# Shaping a nanobody against a helical face of a Blautia DUF5659 protein

A binder at this site had to cover hydrophobic and aromatic side chains while accommodating the charged groups mixed in among them. The target was a DUF5659 domain-containing protein from Blautia, and its mostly helical surface set leucine, valine, phenylalanine and tyrosine beside acids and bases.

Target sequence: MQKKFQKAGLIKMNDLKLNKELYKYEDIILVTKVFSHLALIEVEEDNNYWKCRFKNCRYNTEQTELEFENYLIDYINSKGRKNDHL

Starting nanobody (VHH): QVQLQESGGGLVQPGGSLRLSCTASESLDGILIMGWYRQISGKERELVARIFAYDDKTDYSDSVKGRFTITRDNTKNTVYLQMNSLKRGDTAVYYCNAYVFSGSFRQDIWGQGTQVTVSS

Computed backbone of the complex, before any changes:
Amino acid sequence: MQKKFQKAGLIKMNDLKLNKELYKYEDIILVTKVFSHLALIEVEEDNNYWKCRFKNCRYNTEQTELEFENYLIDYINSKGRKNDHL
Amino acid sequence: QVQLQESGGGLVQPGGSLRLSCTASESLDGILIMGWYRQISGKERELVARIFAYDDKTDYSDSVKGRFTITRDNTKNTVYLQMNSLKRGDTAVYYCNAYVFSGSFRQDIWGQGTQVTVSS
């Protein structure tokens, strides 16, 4: 991986971290496909999180991450209210 | 400039049916979700039904489940709301919405609304 430095700014490497207790892998993977025209999104498992790394974003990366999570929340809420795993 | 045009509203008796339609004035690239919201007089706009464009997953408010059906026309930028078993409490202005993520931010595009009145 290649790092880039801005002469006046901070180096930021932010992954979107999604708590495994709140988000299911299958829903995350579906939304990565929904967003495939906006970014290449790689999902890795961590101890407590699904880590989503956003690459080749067509638009602003932070905004893309926010809208990805917003869509994911909307999608999960659309599946009804059987709160079996919270 | 893209606009959403609703139609199909009107006056209907309790137990009756109406079908609303919403058409975009031109093709909307990047539509993620389309849906219907309503505003009952004196209250905030609330979700009625929405459809996720990727897989046509539908979502309904509890107050309309089993009575209303949202569908989408694949060949046109149109969504429909079939409203059956209408109740007086369904009286509201119904607004079409499209959630679009194109460019650097989210866009919510709203129609001007169509009145539905359920009265005997």

All structures and outcomes here were computed, and no assay stands behind them. Each mutant was built on the best design so far, the incumbent, and compared with it. Numbering is sequential along each chain and follows no antibody scheme.

## CDR2 and the helix carrying target Y71 and Y75

With the swap F52->Y, predicted affinity fell sharply from that of the starting design. Binder F52, in CDR2, had lain against target Y71, D74, Y75 and S78, and the tyrosine mutant could not be placed with confidence. The only addition was a hydroxyl, which suggested little tolerance for extra length or polarity there.

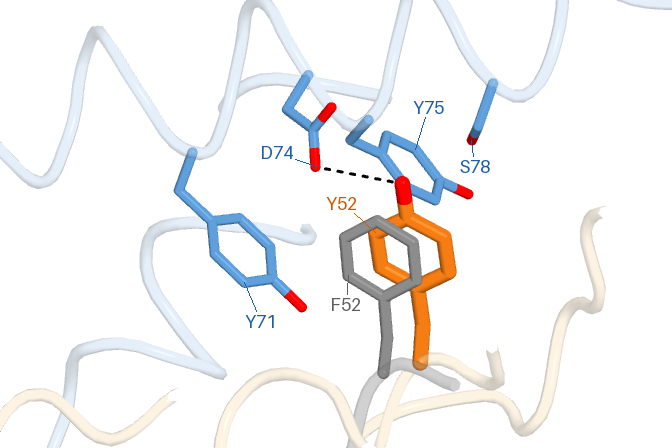
F52->Y beside target Y71, D74, Y75 and S78, with the old side chain in gray, the new one in orange and target residues in blue. Throughout, dashed lines are the polar contacts of just the one model drawn; the description keeps to bonds found in a majority of the models.

Modelled binding by the mutant combining D59->E in CDR2 with Y99->F in CDR3 trailed the incumbent's badly. Binder D59 had rested on target S78, and binder Y99 had hydrogen-bonded to target E67. One swap lengthened an acid and the other removed a hydroxyl, but no reliable pose emerged and the blame could not be divided.

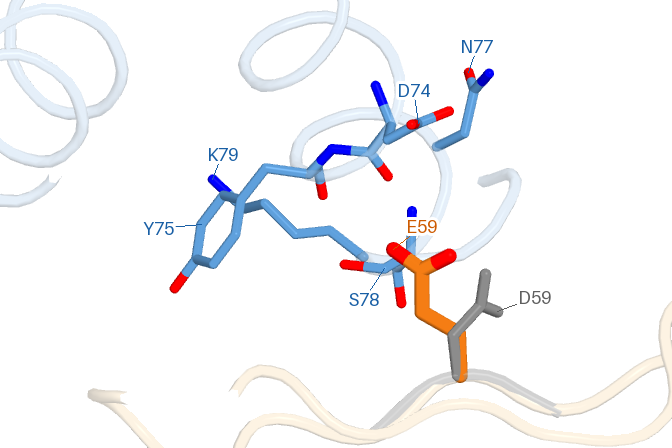
D59->E, with the mutant laid onto the earlier pose, near target D74, Y75, S78 and K79.

## The CDR3 tip and the edge of CDR1

On this prediction, S104->G would make binding stronger. Serine and glycine alike only grazed target Y59 and Q63, so the contacts did not explain the gain. Glycine may have let CDR3 adopt a turn that other residues find strained. This mutant became the incumbent.

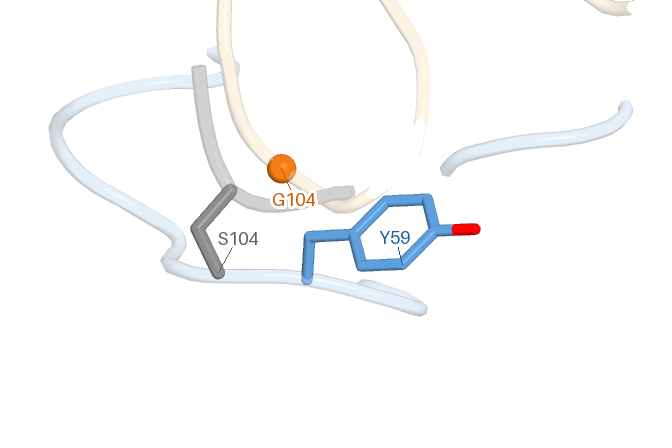
S104->G near target Y59.

Computed affinity after G30->N was essentially maintained. Neither residue at this CDR1 position kept a steady contact with the target, so the new amide apparently had nothing to engage. The incumbent stayed.

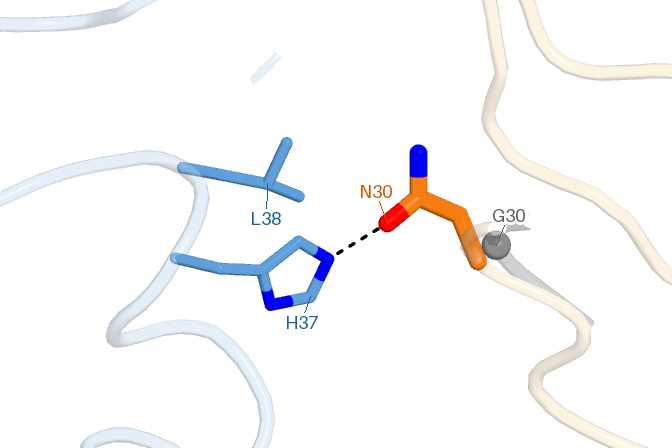
G30->N near target H37 and L38.

## The aromatic contacts of CDR2 and CDR3

Predicted binding by the F52->K mutant fell far short of the incumbent's. The ring's contacts with target Y71, D74, Y75 and S78 gave way to a complex too uncertain to interpret. Lysine might in principle have paired with D74, but a flexible, charged chain was presumably a poor substitute for a flat, nonpolar face.

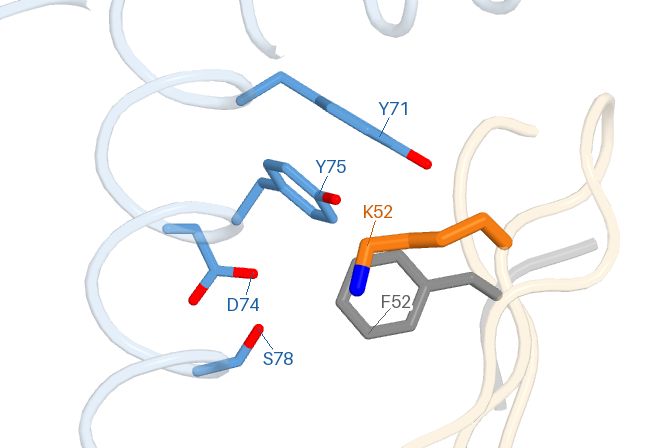
F52->K among target Y71, D74, Y75 and S78.

Together, F101->H and G104->T were predicted to make binding much weaker. Binder F101, in CDR3, had nestled against target L38, Q63, T64 and E67, while G104 only skimmed the surface. The mutant had no dependable pose, and either the smaller, more polar ring or the branched residue in place of glycine could have been responsible.

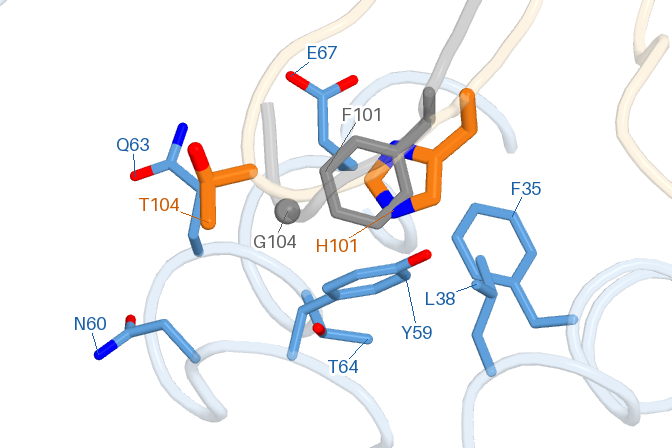
F101->H and G104->T near target F35, L38, Y59, Q63, T64 and E67.

Following Y54->L and F101->L, modelled affinity decreased steeply. In CDR2, binder Y54 had lain on target K33 and V34, whereas the leucine met target L30, V34 and Y75. Binder L101 reached target F35 and E67 but gave up the ring's hold on L38, Q63 and T64.

Elsewhere, binder F105 gained contact with target Q63, and binder R106 traded packing on E67 for a backbone hydrogen bond. Binder Y99 lost its bond to E67, and binder R50 its packing on D74. Poorer filling at position 101 was plausible, though neither swap was tested alone.

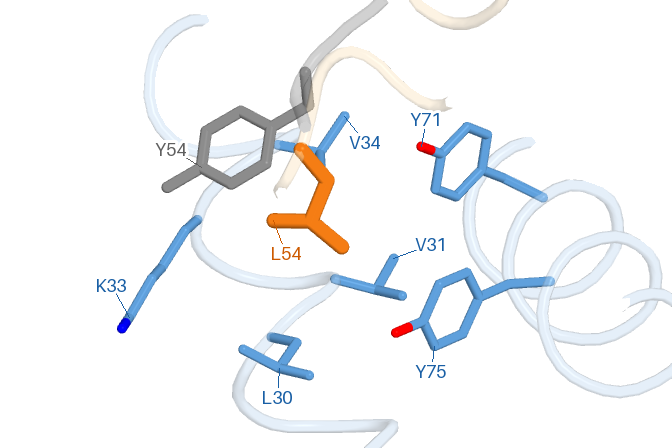
Y54->L near target L30, K33, V34, Y71 and Y75.

## Around target Y59, D74 and S78

Expected binding by the G103->D mutant resembled the incumbent's, and the swap was not kept. Like the glycine, the aspartate only brushed target Y59. This CDR3 position was probably exposed enough to leave a charge in water.

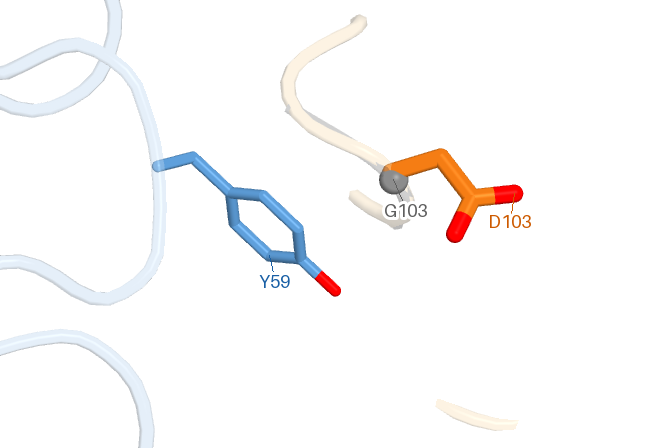
G103->D beside target Y59.

The calculation had F52->A weakening binding severely. A methyl group could not cover the surface that the ring had shared with target Y71, D74, Y75 and S78, and no trustworthy pose was found. With tyrosine, lysine and alanine all disfavored, the site appeared to need both the shape and the nonpolar character of phenylalanine.

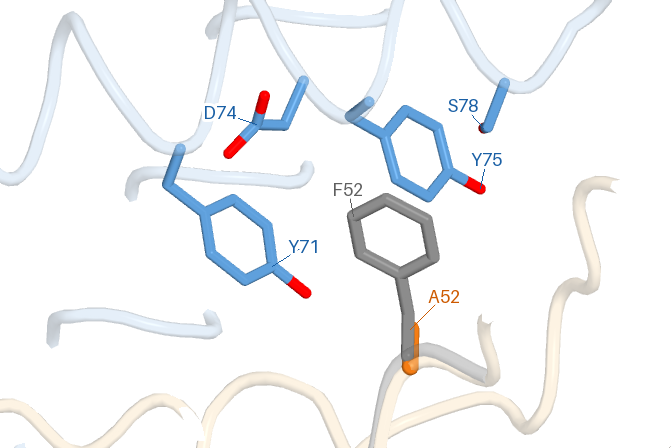
F52->A, with the mutant laid onto the earlier pose, beside target Y71, D74, Y75 and S78.

With R50->G and T58->N, both in CDR2, predicted affinity decreased. Binder R50 had lain against target D74, forming a salt bridge to its carboxylate and a hydrogen bond to its backbone, while binder T58 had scarcely reached S78. The mutant docked differently, with G50 grazing target Y59 and N58 making a backbone hydrogen bond with target Q63. Losing the arginine may have released the original orientation, although the second swap confounded that reading.

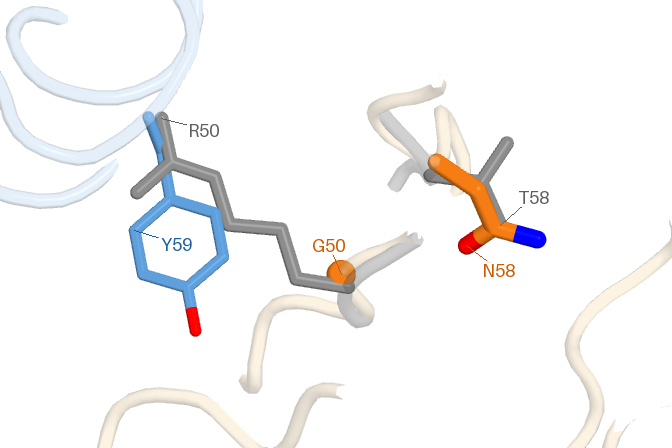
R50->G and T58->N near target Y59, with the old binder laid onto the new pose.

Computed binding by the Y99->R mutant surpassed the incumbent's. The tyrosine's hydrogen bond to target E67 was replaced by a salt bridge to target D74, and binder L32 in CDR1 gained packing against E67. A long, positive side chain seemed well suited to this acidic stretch of helix. R99 joined G104 in the new incumbent.

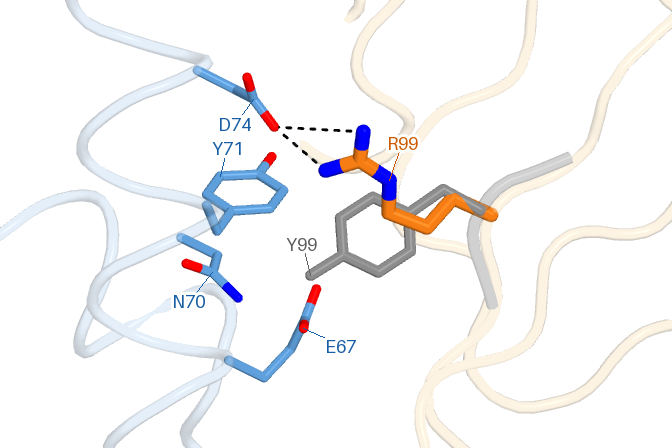
Y99->R near target E67, N70, Y71 and D74.

On this prediction, G103->L would leave binding much as it was. Leucine made no more than glycine's glancing contact with target Y59, so it probably buried little of its hydrophobic surface.

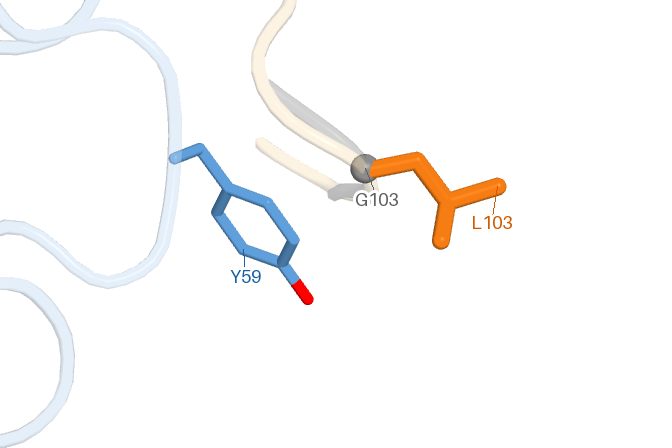
G103->L beside target Y59.

Modelled affinity was also maintained after G103->S, with the serine again just skimming target Y59. An acid, a hydrophobe and a small polar residue had now made no real difference, as would fit a side chain facing solvent. The incumbent kept G103.

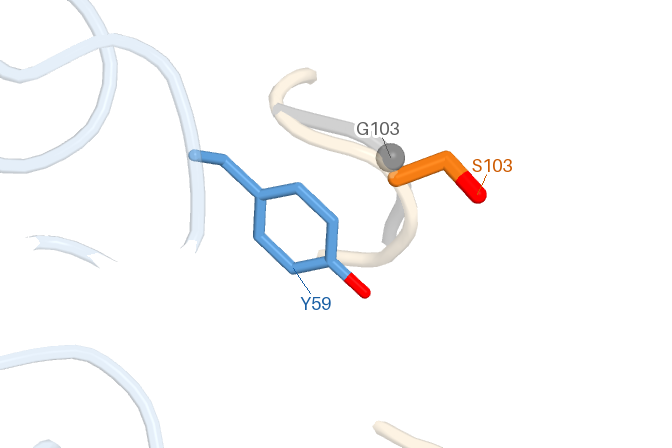
G103->S beside target Y59.

## The CDR2 turn and the flanks of CDR3

Predicted binding by the D55->M mutant lagged far behind the incumbent's. Binder D55 had both touched and hydrogen-bonded to target Y75. Methionine kept the packing and reached target L30, but lost the bond.

Nearby, binder A53 gained a backbone hydrogen bond to target Y71, binder Y54 left target K33, and binder K57 exchanged its hydrogen bond to the S78 backbone for simple packing. The longer, nonpolar side chain may have unsettled the turn, though these mixed changes did not clearly account for so large a drop.

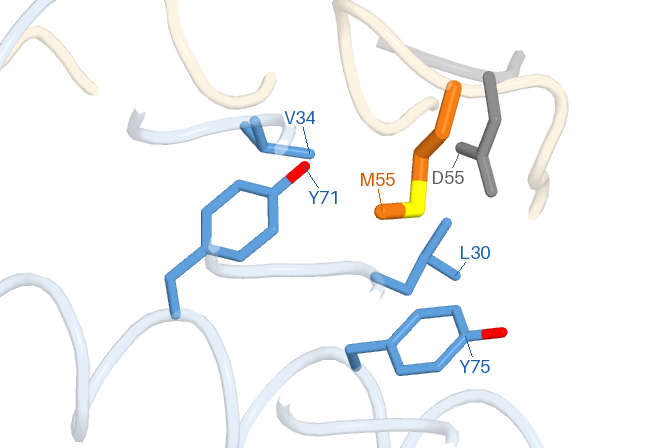
D55->M near target L30, V34, Y71 and Y75.

The pair I33->S and G104->R was expected to make binding far weaker. Binder I33, in CDR1, had leaned on target Y71, and G104 had lain at the fringe of target Y59 and Q63. The mutant could not be docked convincingly. Removing hydrophobic cover from Y71 and forcing a large residue into the CDR3 tip were both possible causes.

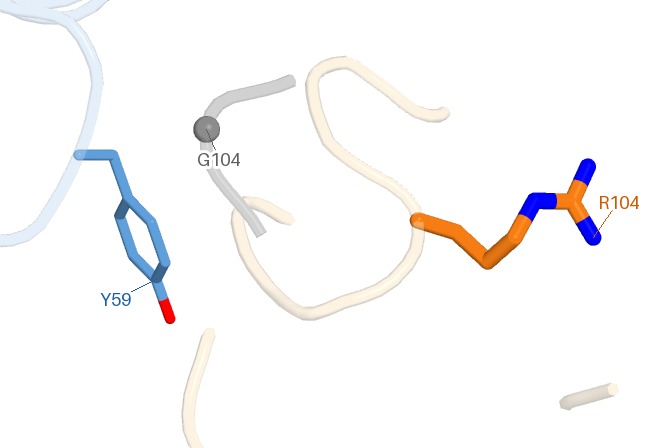
G104->R, with the mutant laid onto the earlier pose, near target Y59.

After R99->F and G104->Y, computed affinity dropped heavily. The salt bridge from binder R99 to target D74 disappeared, leaving F99 barely reaching E67, and binder L32 lost its contact with E67. Binder Y104 only grazed target Q63. New contacts from binder Y54, K57 and D59 to target L30, K79 and R81, respectively, did not compensate. Both swaps removed earlier gains, so either could have contributed.

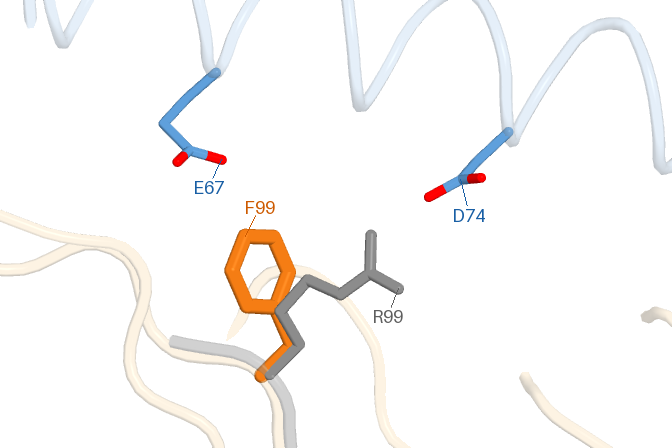
R99->F near target E67 and D74.

## Target Y75 to K82, and the L38 patch

Modelled binding by the mutant carrying Y54->A and K57->L exceeded the incumbent's. Binder Y54 had lain on target K33 and V34, whereas A54 sat against Y71 and Y75 and made a backbone hydrogen bond with Y71. Binder L57 gave up the lysine's hydrogen bond to the S78 backbone and lay along target Y75, S78 and K79.

Binder L32 also gained a backbone hydrogen bond to Y71. Binder R50 lost its packing on D74 and bonded to S78, coming close to the like charge of target R81. Binder D55 left Y75, so that hydrogen bond was evidently dispensable in this arrangement.

Alanine may have let the loop settle closer, while leucine removed a positive charge near target K79 and K82. Neither could be credited alone, and both passed into the new incumbent.

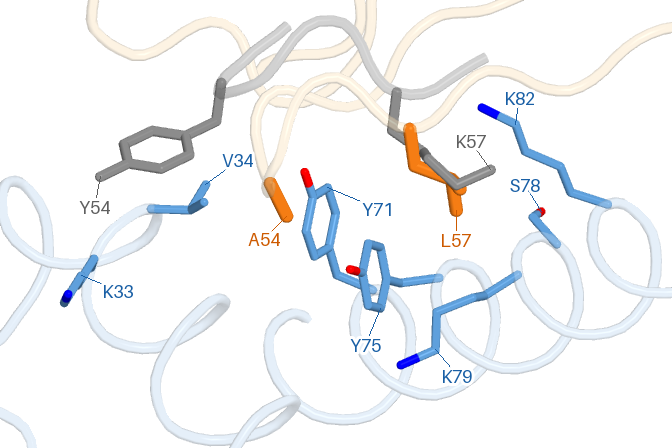
K57->L and Y54->A near target K33, V34, Y71, Y75, S78, K79 and K82.

On this prediction, L57->K with G104->S would weaken binding greatly. Binder K57 kept the leucine's contacts with target Y75 and K79 but not S78, and S104 made no steady contact. Binder D55 returned to Y75, while binder R50, A53 and T58 lost their respective contacts with target S78, V34 and K82. The result fitted a preference for leucine at 57, but serine at 104 had already proved less favorable by itself.

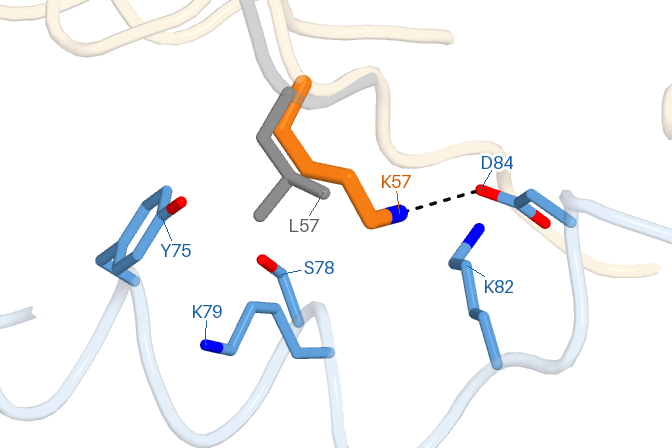
L57->K near target Y75, S78, K79, K82 and D84.

With F101->Y and G104->V, predicted affinity decreased. Binder Y101 still met target L38, T64 and E67 but lost the phenylalanine's contacts with target Y59 and Q63, and binder V104 only brushed Q63. The hydroxyl may have displaced the ring, or valine may have strained the loop. The incumbent stood.

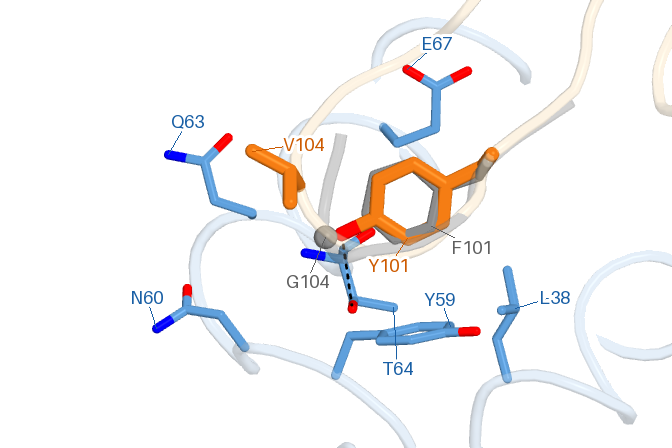
F101->Y and G104->V near target L38, Y59, Q63, T64 and E67.

## What the site asks of a binder

The best design carried Y54->A, K57->L, Y99->R and S104->G. Its interface was modelled with confidence, and its predicted binding was far stronger than the starting nanobody's.

Final sequence: QVQLQESGGGLVQPGGSLRLSCTASESLDGILIMGWYRQISGKERELVARIFAADDLTDYSDSVKGRFTITRDNTKNTVYLQMNSLKRGDTAVYYCNARVFSGGFRQDIWGQGTQVTVSS

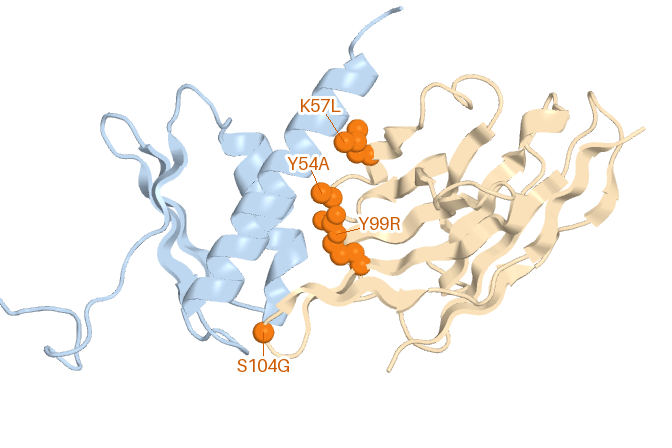
The final complex, with the target in pale blue, the binder in pale orange and side chains that differ from the start as orange spheres.

The predictions favored nonpolar cover over target Y71 and Y75, supplied by binder L32, I33, F52, A54 and L57, with backbone hydrogen bonds from binder L32, A53 and A54 to Y71. Phenylalanine at 52 was the clearest requirement. Binder F101 covered a second patch around target L38, Q63, T64 and E67, and also looked best left alone, although it was only ever changed alongside another residue.

Around these patches, the models favored complementary polar groups: binder R50 against target D74, D59 against S78 and R81, and T58 against K82. Arginine was preferred at binder position 99, though its salt bridge to D74 was not among the final model's steady contacts.

Glycine was favored at binder position 104, and every mutant that replaced it fared worse, always with a second swap present. Binder positions 30 and 103 tolerated the changes tried and offered no gain. The predictions argued most directly against replacing F52 or putting methionine at 55, and more tentatively against disturbing R50, F101 or G104.